Sequence variants of a minibinder against Clostridioides difficile transaldolase

The target is a probable transaldolase from Clostridioides difficile. Its site is a patch of helices and loops beside the ends of neighbouring strands, where charged side chains, small hydrophobic surfaces and exposed backbone lie close together.

Target sequence: MRFFIDTANIEEIKEANDLGVICGVTTNPSLIAKEGRDFIEVVKEISEIVDGPISAEVISLEHKGMIEEAEKLSKIHKNIVIKIPMTAEGLKAVKVLSSKGIKTNVTLIFSAGQALLAARAGATYVSPFVGRLDDISQNGLDLIEEIVDIFSVNSIEAQIIVASVRNPIHVLQAARMGADIATVPLKVINQMIKHPLTDKGIDSFMKDWEGASLKL

The binder is a 90-residue helical miniprotein that starts as: GDAFYDELMEVVRRIEAGDPSVTSTEARERRLFRVLRSARYLRYVWRRIEHGEDAGDSIRARRQRAVHRAKGVTLADLNRMIRAMERALR

Backbone model:
């Protein structure tokens, strides 16, 4: 499984990139707004840090406006992927952008039918949401399994970005199923790094090394 | 089924031969990621069947039985093929 970071914060992106574990970035309007910075400037700066797919989301709700915004955003860098909400207008925009060779990521997917339609419209990525389904007493990981199965049976080339990730269990279970990518907040990366037996092991090794009075 | 298994073996064979159709960046994104995802999912289904988590006529159980019956493929063979594709993505 490959990892993207889900943030628009430049310091978080630098930290995750320095760990060597991410190969892309996903943003959304809420993450961009939270930074209080110019949208185009943030996306440019991200493109200078991470060498891989960078999702930037259109604001228009109508396909003509989505296409205009997408063409402007796609000029920022070769790695820009246009993030589009799962709607009928969104699918119309995906079809046009795909015909122009502009890569798209269809977001706000909560059903396998939505994922399948997005892939058939020509999306490069589909982003099913896990944690938001869990919040309404639905098993979001069951959606990931269903999408992986359908895409495998139908030889679909669209890649699956597991989104709305809240904990290491979401990541690990989706990875076992064969989902292509997880986009994760820095908090989840940090949770995956930590283990009490790693800390105890380091302490034990450093104690033994000090007791031997050796030096590298 | 059988057609997917034949594609999996062909992709691995071309990787080992250094064929540009599977070693270029564009070919990696379109074909190799798709084939790798499907192979990883078959491994996931196979392990669940071994643990008794999937019974009878489920689509996963039918796919797994079809691959095993048609090709004599072991889980070890599937893991070797997955590792070959993963190395090619480095």
């Amino acid at each position: 499984m490959r990892f993207f970071i889900d943030t628009a914060n430049i310091e978080e992106i630098k930290e995750a990139n320095d760990l060597g574990v991410i190969c892309g970035v996903t943003t959304n309007p809420s993450l961009i707004a939270k930074e209080g910075r110019d949208f185009i400037e943030v996306v440019k700066e991200i493109s200078e840090i991470v060498d891989g797919p960078i999702s930037a989301e259109v604001i228009s709700l109508e396909h003509k406006g989505m296409i205009e915004e997408a063409e402007k955003l796609s000029k920022i860098h070769k790695n820009i992927v246009i993030k589009i909400p799962m709607t009928a207008e969104g699918l119309k925009a995906v079809k046009v952008l795909s015909s122009k060779g502009i890569k798209t990521n269809v977001t706000l997917i909560f059903s396998a039918g939505q994922a399948l339609l997005a892939a058939r419209a020509g999306a490069t990525y589909v982003s099913p949401f896990v944690g938001r389904l869990d919040d309404i007493s639905q098993n979001g990981l069951d959606l990931i399994e269903e999408i992986v199965d359908i895409f495998s049976v139908n030889s679909i080339e669209a890649q699956i970005i597991v989104a709305s990730v809240r904990n290491p269990i979401h990541v690990l279970q989706a990875a076992r199923m064969g989902a292509d990518i997880a986009t994760v907040p820095l908090k989840v990366i940090n949770q995956m790094i930590k283990h009490p037996l790693t800390d105890k092991g380091i302490d034990s090794f450093m104690k033994d090394w000090e007791g031997a009075s050796l030096k590298l | 089924g059988d057609a997917f298994y034949d594609e999996l073996m062909e992709v691995v064979r071309r990787i080992e031969a250094g064929d540009p159709s599977v070693t270029s960046t564009e070919a990696r994104e379109r074909r190799l990621f798709r084939v790798l995802r499907s192979a990883r999912y078959l491994r996931y289904v196979w392990r669940r069947i071994e643990h008794g988590e999937d019974a009878g006529d489920s689509i996963r159980a039918r796919r797994q039985r079809a691959v095993h019956r048609a090709k004599g493929v072991t889980l070890a063979d599937l893991n070797r093929m997955i590792r070959a594709m993963e190395r090619a993505l480095r």

Everything said here about binding, structures and outcomes alike, comes from computational prediction and has not been measured.

The starting binder meets the target through helix 3. Binder E29 forms a salt bridge with target K103, F33 rests against target R2 and Q159, and R34 lies along the target loop from S155 to E157. Binder R37 sits against target F151, pairs with target D180, and hydrogen bonds to the target backbone at I156 and A158. Further along the helix, R40 meets target G178, Y41 covers target V148 and D149, and Y44 lies against target E145, R176 and M177. Target E145 also takes a hydrogen bond from binder Y44 and a salt bridge from binder R48.

All mutations are in the binder. Each mutant is built on, and compared with, the best design so far, which I call the parent.

R60→I comes out ahead in the prediction. Position 60 is in helix 4, and neither side chain keeps in contact with the target. Elsewhere, binder R34 gains a salt bridge with target E157, and binder R37 now reaches target I160. Removing a charge from an arginine-rich helix may help the binder settle, but any such effect is indirect. This mutant becomes the parent.

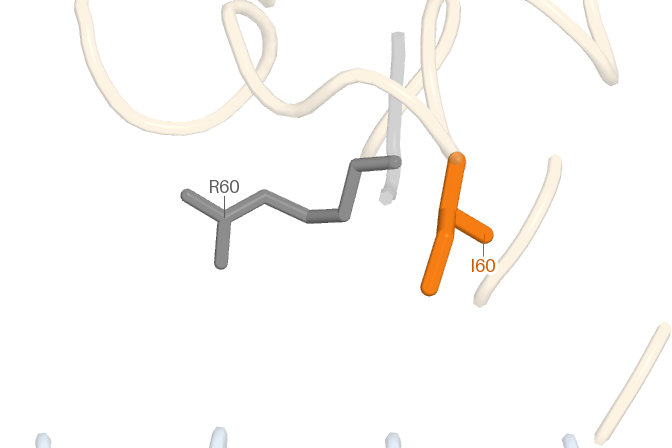
R60→I, with the old binder laid onto the new pose, shows the old side chain in gray and the new in orange; target residues, blue in close-ups, are too distant to be drawn here. Here and below, any dashes link polar atoms that lie close in one sampled model; the text counts only contacts that most of the models share.

H51→R/D57→L/I60→P also finishes ahead. Binder position 51, in helix 3, stays clear of the target. The new L57, in the loop that follows, grazes target E145, and P60 settles against target V153, which isoleucine did not hold. Proline suits the start of a helix and offers a compact nonpolar ring, while losing D57 removes a negative charge near an acidic surface. Either could help, but their effects are not separated. All three mutations are carried forward. In this new parent, binder Y41 and S58 both hydrogen bond to target D149, and binder E26 pairs with target K103.

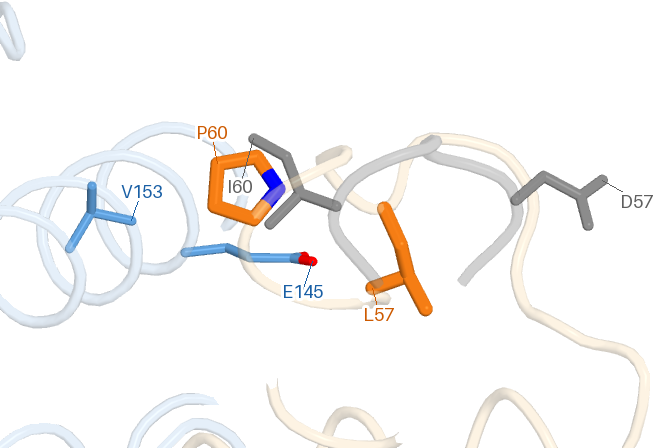
I60→P and D57→L are shown with target E145 and V153.

I59→A probably comes out behind. This helix 4 position has no lasting contact with the target in either form, though binder R37 loses its hold on target I160. The smaller side chain might loosen the binder's own packing, but that is a guess about an uncertain result. The parent stays.

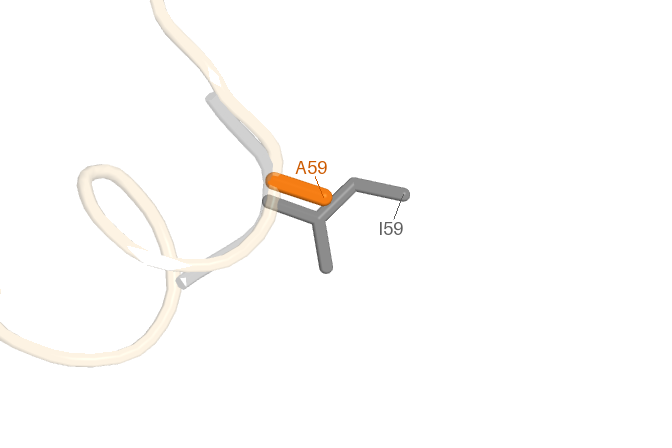
I59→A is shown, with no target residue near enough to draw.

With D6→R/I59→A/R90→Q, the prediction is about level with the parent. The positions lie in helix 1, helix 4 and the binder's tail, and none engages the target before or after. Any cost of A59 is not apparent in this company, and the mutant is not kept.

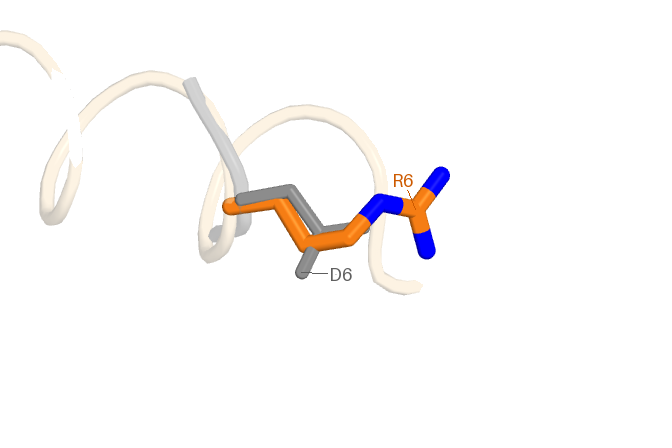
D6→R is shown, with no target residue within drawing distance.

S38→I comes out roughly even too. In helix 3, serine only brushes target S152, whereas isoleucine sits against it, and binder R30 gains contact with target E157. However, binder R37 loses target I160, and binder R51 comes close to the similarly charged target R176. The gains and losses plausibly cancel, and S38 stays.

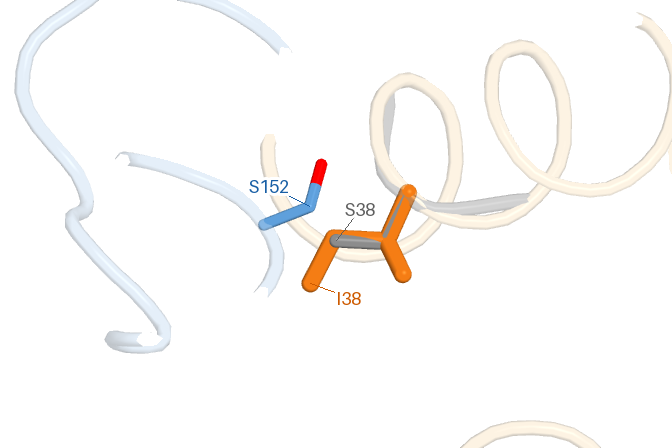
S38→I is shown beside target S152.

F33→Q/Y41→F/L57→R falls far behind in the prediction. Glutamine only skims target R2 and D180, where the phenyl ring lay against R2. Binder F41 still covers target V148 and D149 but has no hydroxyl to bond with the aspartate, and binder R57 finds no steady partner. The contacts of binder S58 with target D149 and binder P60 with target V153 also go, although binder R63 moves in on both target residues. Losing an aromatic face and the hydrogen bonds to D149 is a likely cause, with no single mutation to blame.

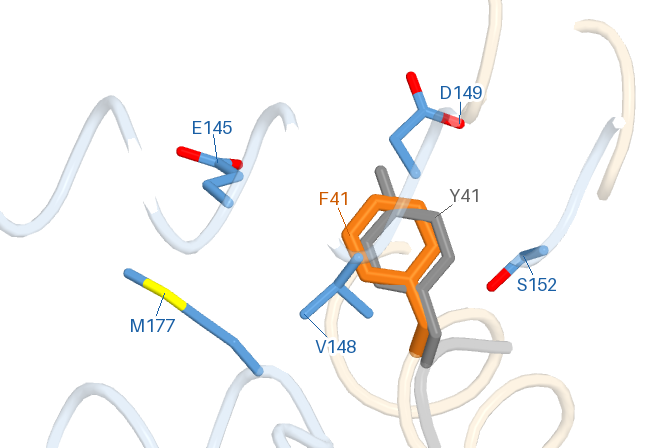
Y41→F is shown among target E145, V148, D149, S152 and M177.

Y41→N/L57→Y/A61→Y ends up far behind, and the binder can no longer be placed on the target with confidence. That leaves no new contacts to read. Asparagine is probably too short to replace tyrosine over target V148 and D149, and the added rings may crowd places where binder L57 and A61 only skirted the target helix.

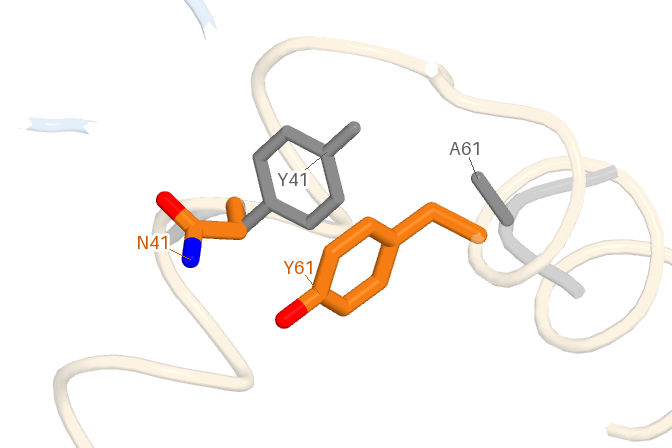
Y41→N and A61→Y are shown with the old binder laid onto the new pose and no target residue close enough to draw.

The prediction puts R31→H/R40→V/L57→R behind the parent. In helix 3, position 31 still just reaches target E157, and valine meets target G178 as arginine did. In the loop, binder R57 gains a salt bridge with target E146, but binder S58 and P60 let go of target D149 and V153, and binder R37 loses target I160. The new charge pair apparently does not make up for what is lost around it.

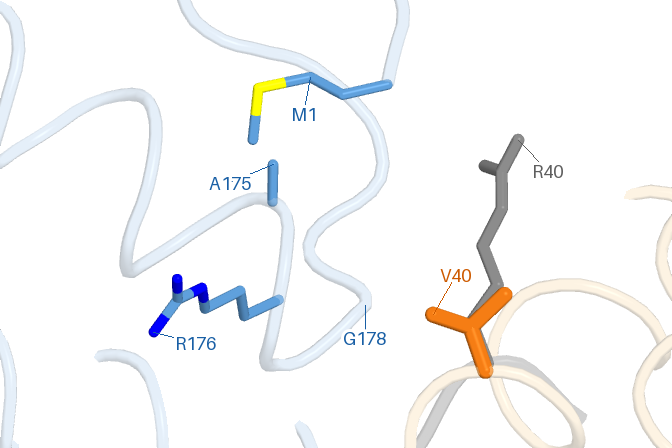
R40→V is shown with target M1, A175, R176 and G178.

R30→Q/R40→V/Y41→H also lands behind. Binder Q30 gains a hydrogen bond to target Q159, and V40 still meets target G178. Binder H41 keeps the tyrosine's contacts, including the bond to target D149, and adds target S152 and a hydrogen bond to the backbone of target M177. On the other side of the ledger, binder R37 loses target I160 and binder R51 approaches target R176. The contacts do not clearly explain this result, which is a good reason not to judge a design by added hydrogen bonds alone.

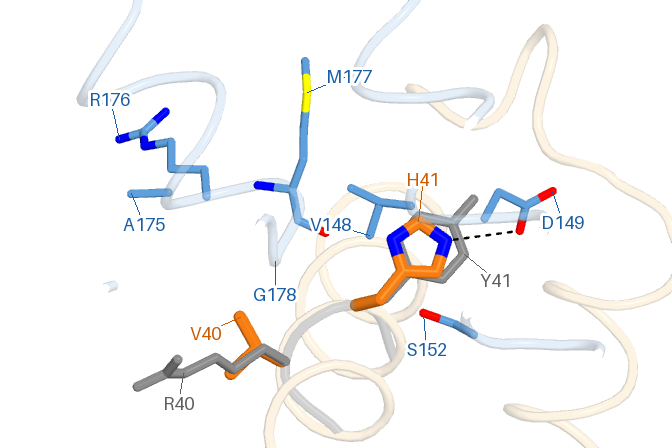
Y41→H and R40→V are shown with target V148, D149, S152 and A175 through G178.

R40→N/Y41→K/R48→K comes out far behind. Binder K48 preserves the salt bridge with target E145, and K41 forms one with target D149 while still lying over target V148. The shorter N40 hardly reaches target R176 and G178. Binder S58 loses its bond to target D149, R37 loses target I160, and R51 again nears target R176. Matching charges seems insufficient here, perhaps because a flexible lysine cannot supply the shape of a ring, though all three mutations may contribute.

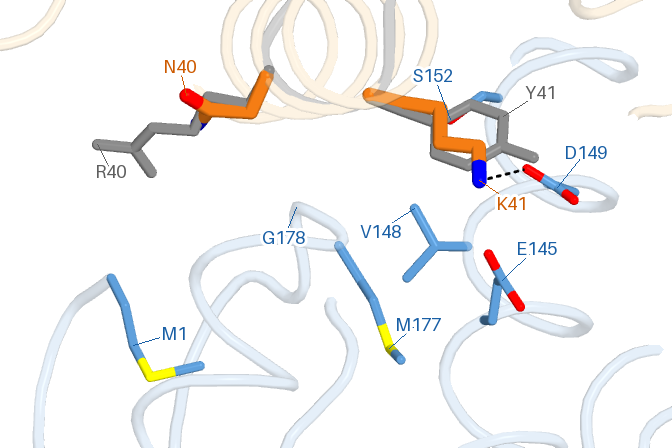
Y41→K and R40→N are shown with target M1, E145, V148, D149, S152, M177 and G178.

R37→W, on its own, drops far behind and leaves no reliable predicted placement. In the parent, this arginine lies against target F151 and I160, forms a salt bridge with target D180, and bonds to the target backbone at I156 and A158. Tryptophan has bulk, but it lacks the charge and the fan of hydrogen bond donors, and its rigid ring probably fits poorly. Since nothing else is mutated, this is direct evidence that the prediction depends on position 37.

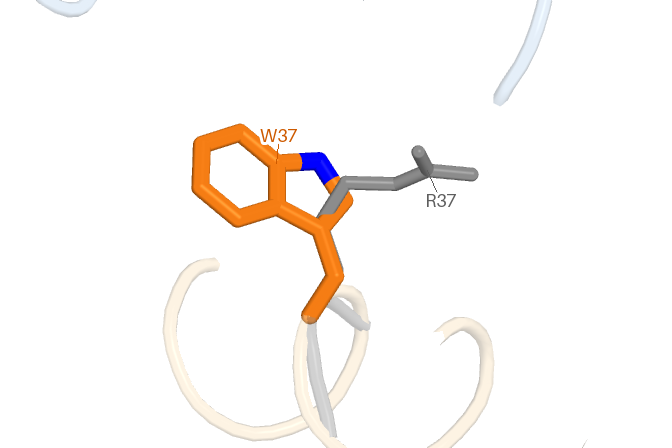
R37→W is shown with the old binder laid onto the new pose and no target residue in drawing range.

E26→Y/R37→H/S58→E likewise trails far behind, with no trustworthy arrangement of the complex. The mutations remove the binder's acidic partner for target K103, shorten the side chain that reaches target D180, and put a carboxylate where serine bonded to target D149. Losing R37 may be enough, but each change is chemically unfavorable.

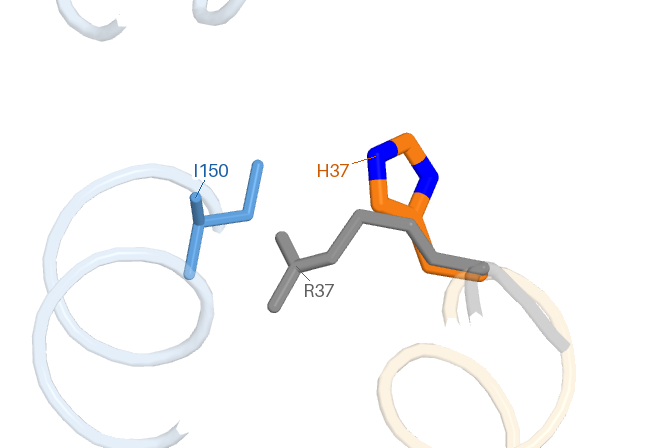
R37→H is shown near target I150, with the old binder laid onto the new pose.

For E26→D/F33→R/A70→R, the prediction comes out behind. Aspartate keeps the charge but has less reach, and the salt bridge with target K103 fades to a glancing contact. Binder R33 still lies against target R2, now placing like charges together. Position 70, in helix 4, remains off the interface. The weakened pairing and the added repulsion are both reasonable explanations.

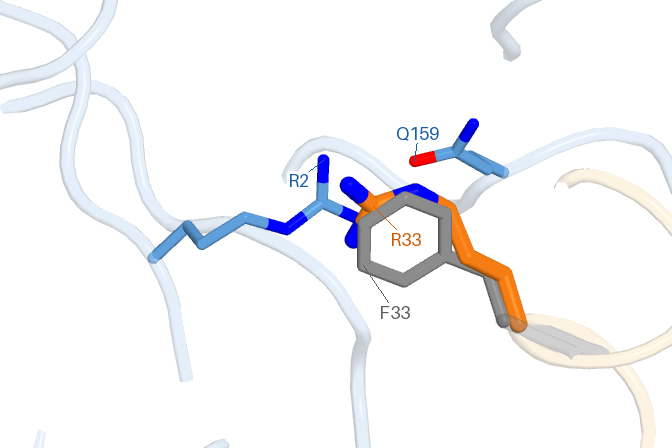
F33→R is shown with target R2 and Q159.

D6→R/R28→A/I59→A comes out ahead. None of these residues has a steady target contact before or after, so the interface does not explain the gain. D6→R/I59→A/R90→Q was level against the same parent, which points toward R28→A in helix 3, although the two mutants also differ at position 90. An effect on the binder's own fold is possible, as alanine favors a helix. All three mutations join the parent.

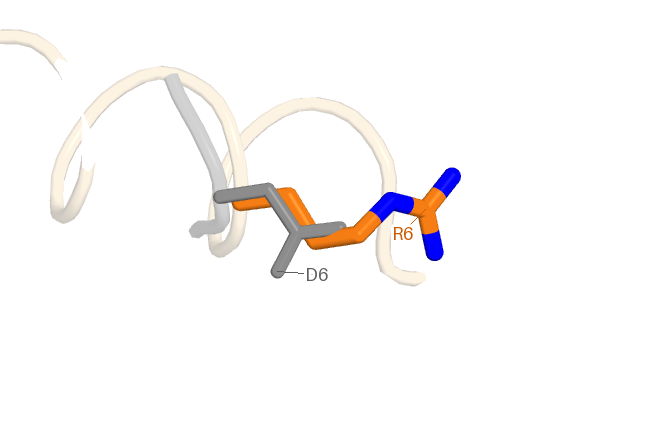
D6→R is shown, with no target residue close enough to appear.

R37→N/Y41→R/S58→D finishes far behind this parent, and its position on the target is unresolved. Asparagine lacks the length and charge that binder R37 brings to target D180, arginine removes the ring over target V148, and aspartate probably repels target D149. Both the target's loop and its acidic helix lose established partners at once.

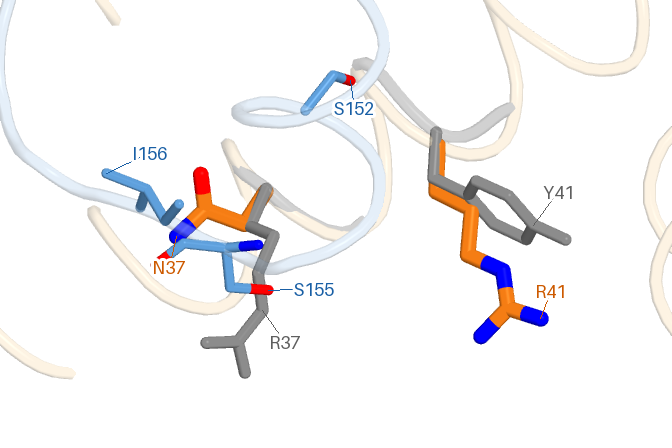
R37→N and Y41→R are shown near target S152, S155 and I156, with the old binder laid onto the new pose.

R48→N/L57→Y/A61→K comes out behind in the prediction. Binder N48 gives up the salt bridge with target E145, K61 forms one from helix 4, and Y57 only brushes that glutamate, as leucine did. Binder Y41 picks up a hydrogen bond to target E145 while binder Y44 loses its own, and binder S58 and P60 part from target D149 and V153. Supplying the charge from another position appears to disturb the surrounding network, and the parent stays.

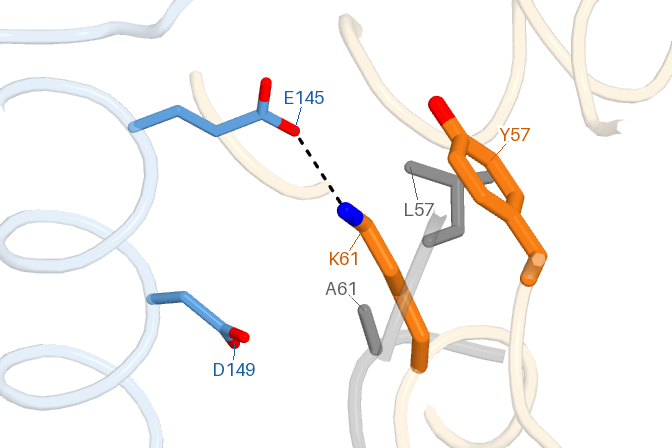
A61→K and L57→Y are shown with target E145 and D149.

The best design overall is the start plus D6→R/R28→A/H51→R/D57→L/I59→A/R60→P, with position 60 passing through isoleucine on the way. It comes out far ahead of the start in the prediction, with a confidently modelled interface.

Final sequence: GDAFYRELMEVVRRIEAGDPSVTSTEAAERRLFRVLRSARYLRYVWRRIERGEDAGLSAPARRQRAVHRAKGVTLADLNRMIRAMERALR

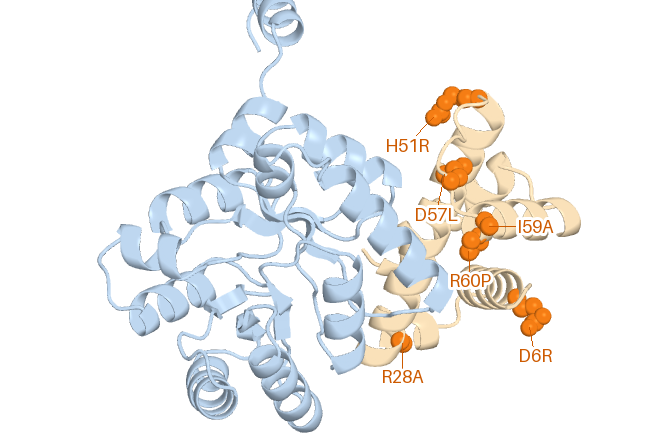
The whole final complex is shown with the target in pale blue, the binder in pale orange, and side chains that differ from the start as orange spheres.

Against this target, the predictions favor a helix carrying long basic side chains and aromatic rings. The clearest requirement is arginine at binder position 37, reaching target D180 and the loop backbone at I156 and A158. They also favor tyrosine at 41, covering target V148 and bonding to D149, phenylalanine at 33 against target R2, glutamate at 26 for target K103, arginine at 40 by target G178, and arginine at 48 for target E145, although those preferences come from combined mutations. Binder R30 and R34 pair with target E157 in the final model, and binder Y44 bonds to target E145, but R34 and Y44 are never varied.

Beyond helix 3, the favored arrangement has a small neutral hydrogen bond donor at binder position 58 for target D149 and proline at 60 against target V153. Positions away from the interface can also move a design ahead. What the predictions disfavor is replacing R37, along with combinations that shorten salt-bridging side chains, put acid beside target D149 or base beside target R2, or gain a new charge pair at the expense of the contacts made by binder S58 and P60.